A binder to this site on the bacterial acetylase RimI had to solve a mixed chemical problem: exposed helices set long, positively charged side chains among hydrophobic ones, beside a glycine-rich loop. The binder was an antibody Fv, numbered here sequentially along each chain. All structures and binding effects were model predictions, and experiments might show otherwise.

Target sequence: MTEIKCSEDYSTIKDLFVEYSRIKGAEGCFVSFDKELEDLKGFYSGGAILVGYEDEIPFGCIAIKMVDDNICEAKRLYIKPEFRGNGYARIMLNSMIAQARELGYKEVCFTTRPDVMEVAYKLYRRMGFEETGYENGIASMRINL

Starting Fv: VH: EVQLVQSGAEVKKPGASVKVSCKASGYTFLFDDMYWVRQAPGQGLEWIGEIIIVNGVANFNEKFKSRATLTVDTSTSTAYLELSSLRSEDTAVYYCAREWGGGYWGQGTLVTVSS VL: DIQMTQSPSSLSASVGDRVTITCKASQNIYRGFAWFQQKPGKAPKGLIYSTSNLPSGVPSRFSGSGSGTDFTLTISSLQPEDFATYYCQQDDGDDSTFGQGTKVEIK

Folding the sequences together gives this model.
């Protein structure tokens, strides 16, 4: 049974974030990661951390960080390798959009590297995210809620 | 138990429109996307398009883009395909399918276009 | 638009045979590759996703492999209930497309 939860299980969250940080090519996505891990609750204040479970086994996560009253940033989309390619990324992204709307945000933004993450970039475009900028190999993306 | 239940068969004349419904149950409707696929008699599967349920964004096969509309009603967990300007070659079984998990499909809706 | 070409278009085989169906894409497919089974008068059923992953409830005699433009569905020991038409699908591009189908007939 697939469940997506707003989680305060910081042990599980930290494990997932650390797994993500070890992926080759993702190193540039983790600026200030030590500060983030020191206070996950404070860092994501005003947002949420979503964890996905398949039969009570965590398969992945995504986080929502407040930018201001109207804009949040999606961060830390990660699917464990054994769960990839079965639509879990779409489920997590759809859940994140629903949660951001529930929290009252008007816009979700994030950054990605299209040259490294080509498949994920195509998924974002197909889901209706629009590129708003591109600088130093990093695409800025947004969607209206 | 996941189920996709489609509306009944339709008979239409050329130039008319048809609207096929697909009612979902047994999962969180908002979290999964919906495909629409058709199959003409004796032919293969043809992707019409998809709708991202959470935000209503639709993507279409270019062949159908000008004539197809995909919508959802989240209060009833129902997706809709509308196809306009029907021609005889639009005679087919129309399926809804959810994307996750390798395919839960509706039972199909036969649309017959004849003069 | 990514074109998907299956081979063969049809085949006949005996129960217990190893059956192989191939699918060739006009462009590289990275993740969004799947196989479907359809029996006469029924809706298609998902068989393989992400090239090689079996959904719950799909028999282990089915397997998928491949990368780039070349993909294969294998049935290791054909059973009477495997009489069906098989379709490949790509979902990597802006559009999704299906192969033309492979009809498997049991002798």
């Amino acid at each position: 049974m697939t469940e997506i939860k707003c989680s305060e299980d910081y042990s599980t969250i930290k494990d997932l974030f650390v797994e993500y940080s070890r992926i080759k090519g993702a190193e540039g996505c983790f600026v200030s990661f030590d500060k983030e891990l020191e206070d996950l609750k404070g860092f994501y204040s005003g947002g949420a951390i979503l964890v996905g479970y398949e039969d009570e086994i965590p398969f992945g996560c995504i986080a929502i960080k407040m930018v201001d009253d109207n804009i949040c940033e999606a961060k830390r989309l990660y699917i464990k390798p054994e769960f990839r390619g079965n639509g879990y990324a779409r489920i997590m992204l759809n859940s994140m959009i629903a949660q951001a709307r529930e929290l009252g945000y008007k816009e979700v933004c994030f950054t990605t590297r299209p040259d490294v993450m080509e498949v994920a970039y195509k998924l974002y475009r197909r889901m209706g995210f629009e590129e708003t900028g591109y600088e130093n190999g990093i695409a800025s993306m947004r969607i209206n809620l | 138990e996941v189920q996709l239940v489609q509306s009944g068969a339709e008979v239409k004349k050329p130039g008319a429109s048809v609207k096929v419904s697909c009612k979902a149950s047994g999962y969180t409707f908002l979290f999964d996307d919906m495909y629409w696929v058709r199959q003409a008699p004796g032919q293969g599967l043809e992707w019409i398009g998809e709708i991202i349920i959470v935000n209503g964004v639709a993507n279409f096969n270019e062949k159908f883009k000008s004539r197809a509309t995909l919508t959802v009603d989240t209060s009833t967990s129902t997706a809709y395909l509308e196809l306009s300007s029907l021609r005889s070659e639009d005679t087919a079984v129309y399926y809804c399918a959810r994307e996750w998990g390798g395919g839960y499909w509706g039972q199909g809706t036969l649309v017959t276009v004849s003069s | 638009d990514i074109q998907m070409t299956q081979s063969p278009s049809s085949l006949s085989a005996s129960v217990g045979d190893r059956v192989t169906i191939t699918c060739k894409a006009s462009q590289n497919i990275y993740r969004g590759f799947a196989w479907f089974q359809q029996k006469p008068g029924k809706a298609p059923k998902g068989l393989i996703y992400s090239t090689s992953n079996l959904p719950s409830g799909v028999p282990s005699r089915f397997s998928g492999s491949g990368s780039g433009t070349d993909f294969t569905l294998t049935i290791s020991s054909l059973q009477p209930e495997d009489f069906a038409t098989y379709y490949c699908q790509q979902d990597d591009g802006d559009d999704s497309t299906f192969g033309q189908g492979t009809k498997v007939e049991i002798k």

The first mutant had aspartate in place of heavy-chain Glu99, which formed a salt bridge with target Arg90, and glycine in place of heavy-chain Trp100, which hydrogen-bonded to the target's Asn86 backbone and lay against Gly87, Tyr88 and Ile91. The predicted advantage went to the starting design. The mutant could not be placed reliably; shortening the acid, removing the ring, or both may have been responsible.

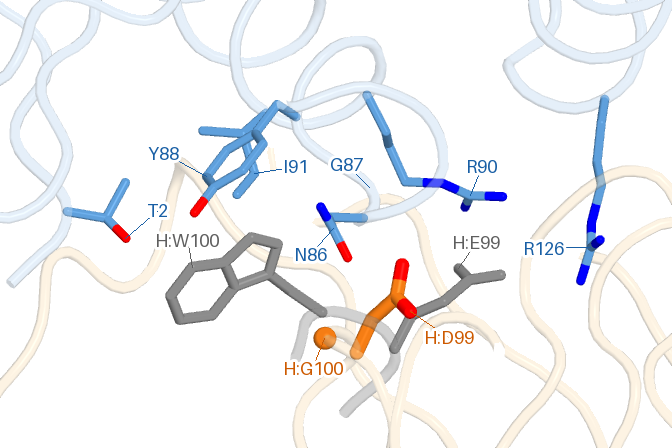
Heavy-chain Gly100 and Asp99 near target Tyr88, Arg90 and Ile91, with old side chains gray, new ones orange and target residues blue. In every panel, a dashed line is a polar contact in that particular model; the text counts only contacts that most of the models share.

Next came aspartate in place of heavy-chain Glu50, which bridged target Arg90 and Arg126, with phenylalanine in place of light-chain Asp92, which grazed target Lys122. The computed outcome was negative for binding. No dependable pose emerged, although a shorter acid might struggle to reach both arginines.

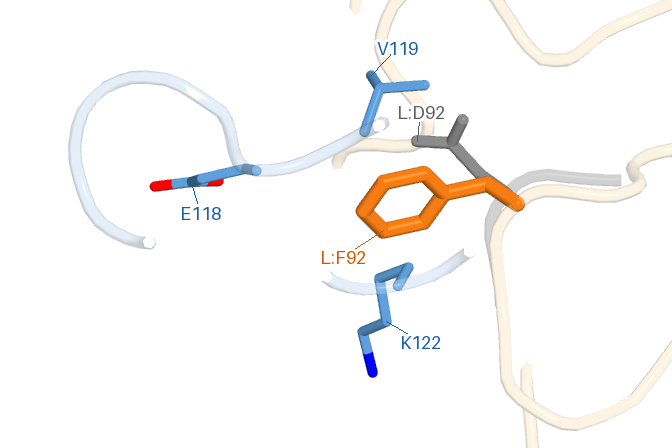
Phenylalanine in place of light-chain Asp92, near target Val119 and Lys122.

Phenylalanine in place of heavy-chain Trp100 altered only the ring lying against the target's loop and Ile91. For predicted binding, the swap was highly beneficial. The new ring packed on target Asn86, Gly87, Tyr88 and Ile91, and light-chain Asn53 gained a hydrogen bond to Asn86, though heavy-chain Glu99 lost its salt bridge. The smaller ring probably fitted more snugly. This mutant became the current lead.

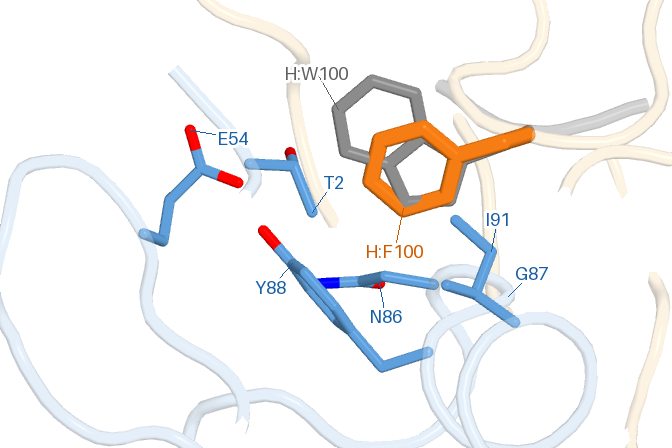
Phenylalanine in place of heavy-chain Trp100, among target Asn86, Gly87, Tyr88 and Ile91.

Aspartate was then put in place of both heavy-chain Asn55, which hydrogen-bonded to the target's Met127 backbone, and light-chain Gly93, whose backbone bonded to target Arg126. Modelled binding was far weaker than in the current lead. The pose was uncertain, but aspartate cannot donate a hydrogen bond as asparagine does, and replacing glycine can strain a loop.

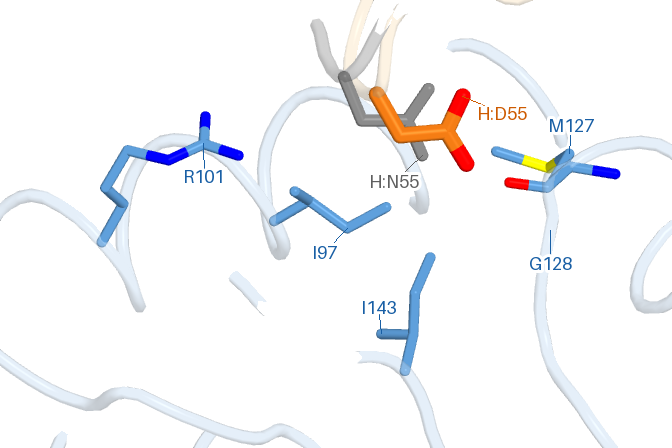
Aspartate in place of heavy-chain Asn55, overlaid on the earlier pose near target Arg101, Met127 and Gly128.

Asparagine in place of heavy-chain Asp33 neutralized a residue that paired with target Arg90 and hydrogen-bonded to Asn94. The Fv was predicted to bind about as well as before. Only the Asn94 bond survived, but heavy-chain Glu99 resumed its salt bridge with Arg90, apparently compensating. The swap was not kept.

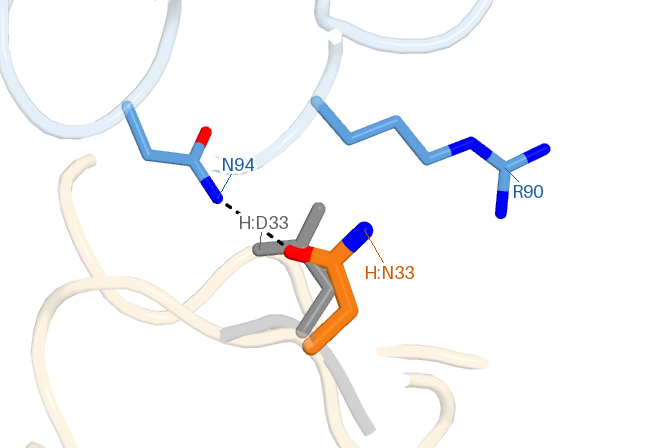
Asparagine in place of heavy-chain Asp33, beside target Arg90 and Asn94.

Tyrosine in place of heavy-chain Phe100 added a hydroxyl to the ring covering target Asn86, Gly87, Tyr88 and Ile91. The predicted effect was detrimental. Tyrosine hydrogen-bonded to target Glu54, the neighboring heavy-chain glycines bonded to Asn86, and the Arg90 bridge from heavy-chain Glu99 returned. However, the ring left Asn86 and Gly87, and light-chain Asn53 lost its bond. Close packing seemed worth more here than added polar contacts.

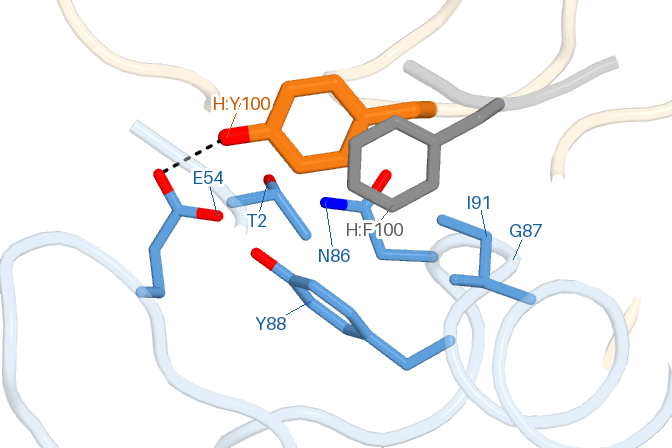
Tyrosine in place of heavy-chain Phe100, near target Glu54, Asn86, Tyr88 and Ile91.

Another mutant combined aspartate in place of heavy-chain Glu99, which rested on target Arg90, with valine in place of light-chain Ile29, which made no lasting contact. The computed advantage lay with the current lead. Aspartate scarcely reached Arg90 and valine stayed off the target, so either lost packing or an altered light-chain loop could have been the cause.

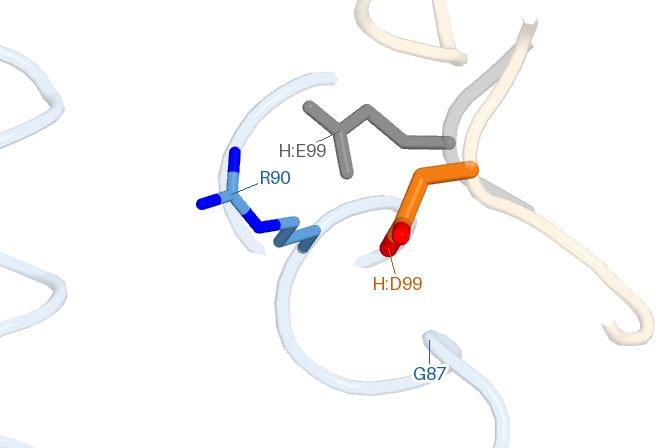
Aspartate in place of heavy-chain Glu99, near target Gly87 and Arg90.

Tyrosine in place of light-chain Asp92, which brushed target Lys122, accompanied proline in place of light-chain Gly93, a backbone partner of target Arg126. The computed outcome was strongly negative for binding. Tyrosine packed on target Leu123, and proline met Lys122 while keeping the Arg126 bond. These contacts did not explain the decline; loop strain or the lost negative charge might.

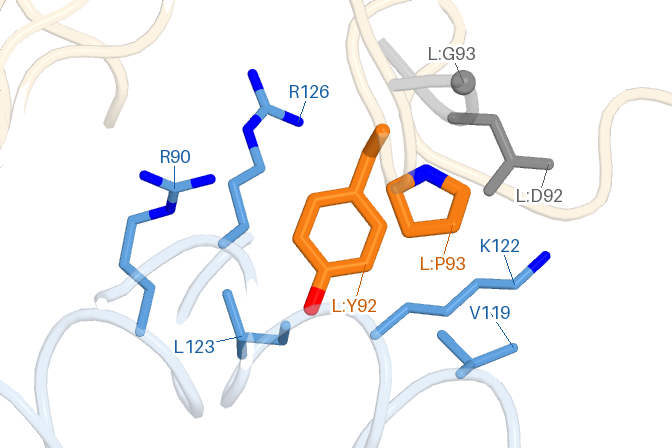
Light-chain Tyr92 and Pro93 near target Lys122, Leu123 and Arg126, with the old binder overlaid on the new pose.

Tyrosine was tried in place of heavy-chain Phe31, which packed on target Ile4 and Ser95 and bonded to Asn94 through its backbone. For predicted binding, this was neutral. The ring traded Ser95 for Ile91 and added a hydrogen bond to the Ile4 backbone, apparently an even exchange. Phenylalanine stayed.

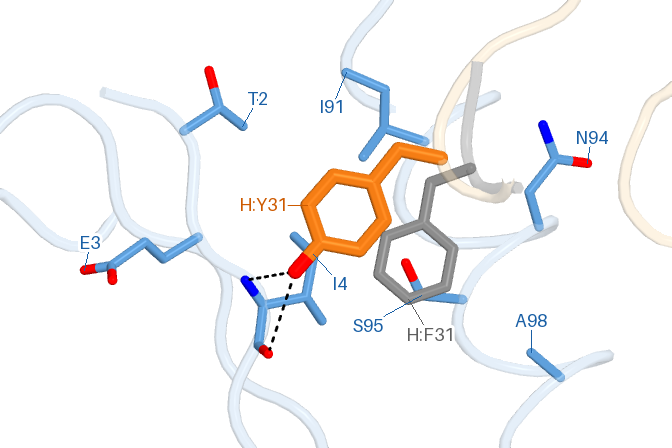
Tyrosine in place of heavy-chain Phe31, near target Ile4, Ile91, Asn94 and Ser95.

The next mutant had tyrosine in place of heavy-chain Asp32, which only skimmed target Asn94, and lysine in place of light-chain Asp91, which held target Arg126 by a salt bridge and a backbone hydrogen bond. Modelled binding was stronger than in the current lead. Tyrosine packed on target Ile91, plausibly covering exposed hydrophobic surface. Lysine made no persistent contact, while the backbones of light-chain Asp92 and Asp94 bonded to target Lys122 and Arg126, respectively. Both swaps were carried forward.

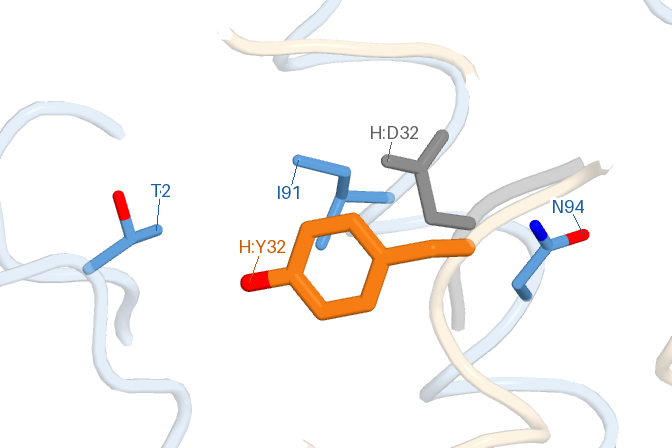
Tyrosine in place of heavy-chain Asp32, near target Ile91 and Asn94.

Aspartate in place of light-chain Lys91, which had no settled partner, reversed one of those swaps. The Fv was expected to bind about as well as before. Aspartate regained both bonds to target Arg126, whose backbone partner shifted from light-chain Asp94 to Gly93, and heavy-chain Asn59 stopped packing on it. The arrangements seemed equivalent, pointing to heavy-chain Tyr32 as the source of the preceding gain. Lysine was retained.

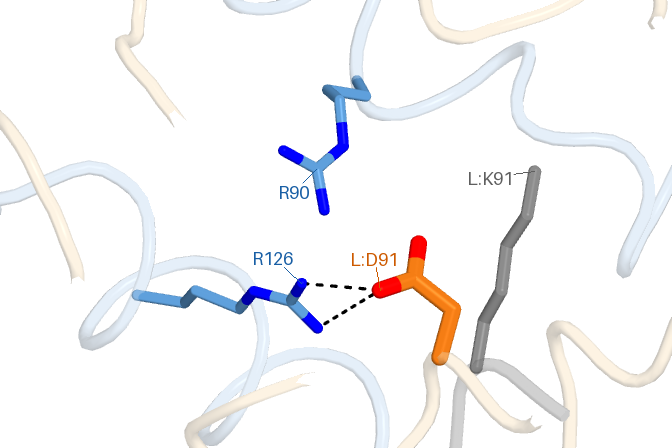
Aspartate in place of light-chain Lys91, near target Arg90 and Arg126.

Tyrosine in place of heavy-chain Phe31, still on target Ile4 and Ser95, was paired with isoleucine in place of heavy-chain Val57, which packed on target Met127. The predicted effect was neutral. Tyrosine reproduced the old contacts, while isoleucine only grazed target Arg126 and Met127, suggesting little use for extra bulk. Neither swap was adopted.

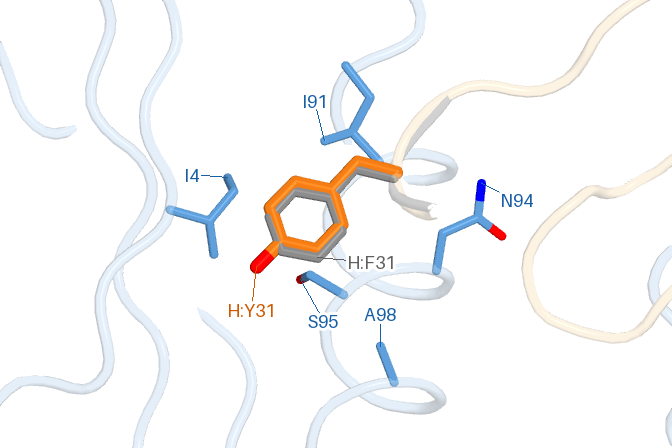
Tyrosine in place of heavy-chain Phe31, near target Ile4, Asn94 and Ser95.

The same tyrosine in place of heavy-chain Phe31 was also combined with aspartate in place of heavy-chain Glu99, by now without a steady target contact. The computed result was a tie, leaving the current lead unchanged. Tyrosine preserved the ring's contacts and aspartate made none, though light-chain Asp92 lost its bond to target Lys122. Shortening an acid that was already disengaged presumably cost little.

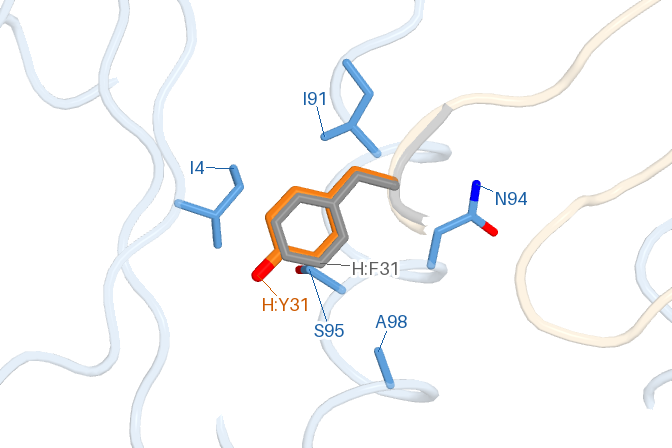
Tyrosine in place of heavy-chain Phe31, beside target Ile4, Ile91 and Ser95.

Isoleucine in place of heavy-chain Val54, which packed on target Asn94, Ile97 and Ala98 and bonded to Arg101 through its backbone, came with arginine in place of light-chain Gly93, lightly touching target Lys122 and Arg126. The computed outcome was negative for binding. Isoleucine kept valine's contacts, and arginine merely brushed Arg126. Light-chain Asp94 gained a salt bridge to Arg126, but heavy-chain Val57, heavy-chain Asn59 and light-chain Asp92 lost contacts. Either added bulk or positive charge near basic residues may have unsettled this region.

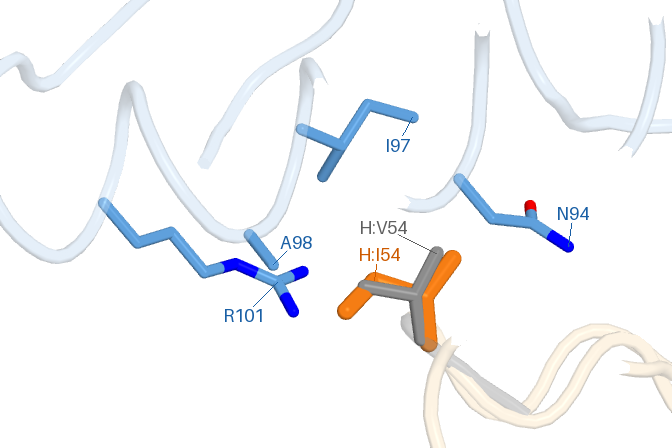
Isoleucine in place of heavy-chain Val54, against target Asn94, Ile97, Ala98 and Arg101.

Arginine in place of heavy-chain Gly101 put a long side chain where there had been no stable contact. For predicted binding, it was neutral and was not kept. It formed a salt bridge with target Glu54, perhaps offset by heavy-chain Phe100 losing its packing on target Asn86.

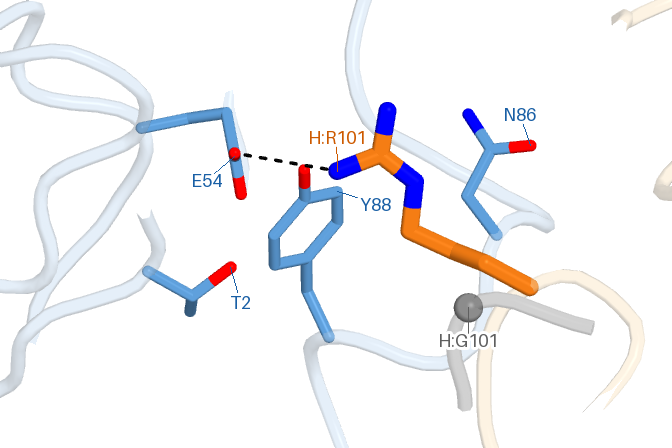
Arginine in place of heavy-chain Gly101, near target Glu54, Asn86 and Tyr88.

Aspartate in place of light-chain Arg31 reversed the charge of a residue in glancing contact with target Val119. Modelled binding was about as strong as in the current lead, which stood. Aspartate only skirted target Gly85 and Val119, suggesting that charge mattered little at this edge.

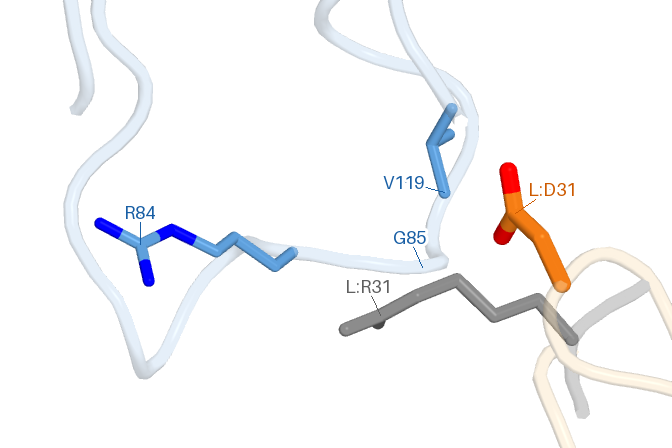
Aspartate in place of light-chain Arg31, near target Arg84, Gly85 and Val119.

The best design overall carried heavy-chain Tyr32 and Phe100 and light-chain Lys91. It had a confidently modelled interface and was predicted to bind far better than the starting Fv.

Final Fv: VH: EVQLVQSGAEVKKPGASVKVSCKASGYTFLFYDMYWVRQAPGQGLEWIGEIIIVNGVANFNEKFKSRATLTVDTSTSTAYLELSSLRSEDTAVYYCAREFGGGYWGQGTLVTVSS VL: DIQMTQSPSSLSASVGDRVTITCKASQNIYRGFAWFQQKPGKAPKGLIYSTSNLPSGVPSRFSGSGSGTDFTLTISSLQPEDFATYYCQQKDGDDSTFGQGTKVEIK

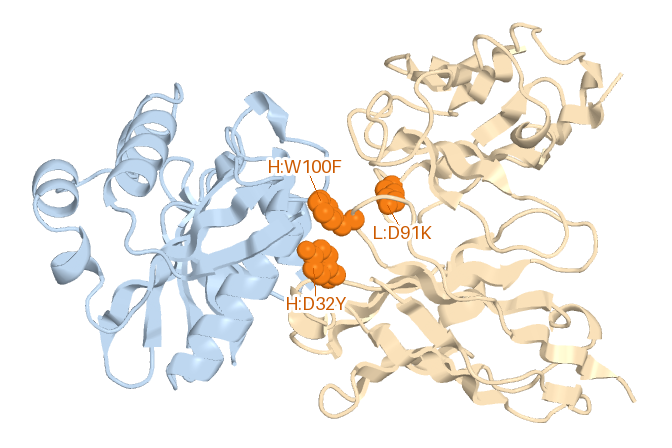
The final complex, with the target pale blue, the binder pale orange and side chains that differ from the start as orange spheres.

The predictions favored aromatic packing around target Ile91: phenylalanine, rather than tryptophan or tyrosine, at heavy-chain position 100, and tyrosine at heavy-chain position 32. Either phenylalanine or tyrosine served at heavy-chain position 31, against target Ile4. Heavy-chain Glu50 bridged target Arg90 and Arg126, heavy-chain Asp33 or asparagine engaged Asn94, heavy-chain Val54 covered Ile97 and Ala98, and heavy-chain Asn55 bonded to the Met127 backbone. Additional hydrogen bonds or salt bridges did not by themselves improve predicted binding. Shortening heavy-chain Glu50, charging heavy-chain Asn55, placing aromatics at light-chain position 92 and replacing light-chain Gly93 all looked best avoided, although each was tested only alongside another swap.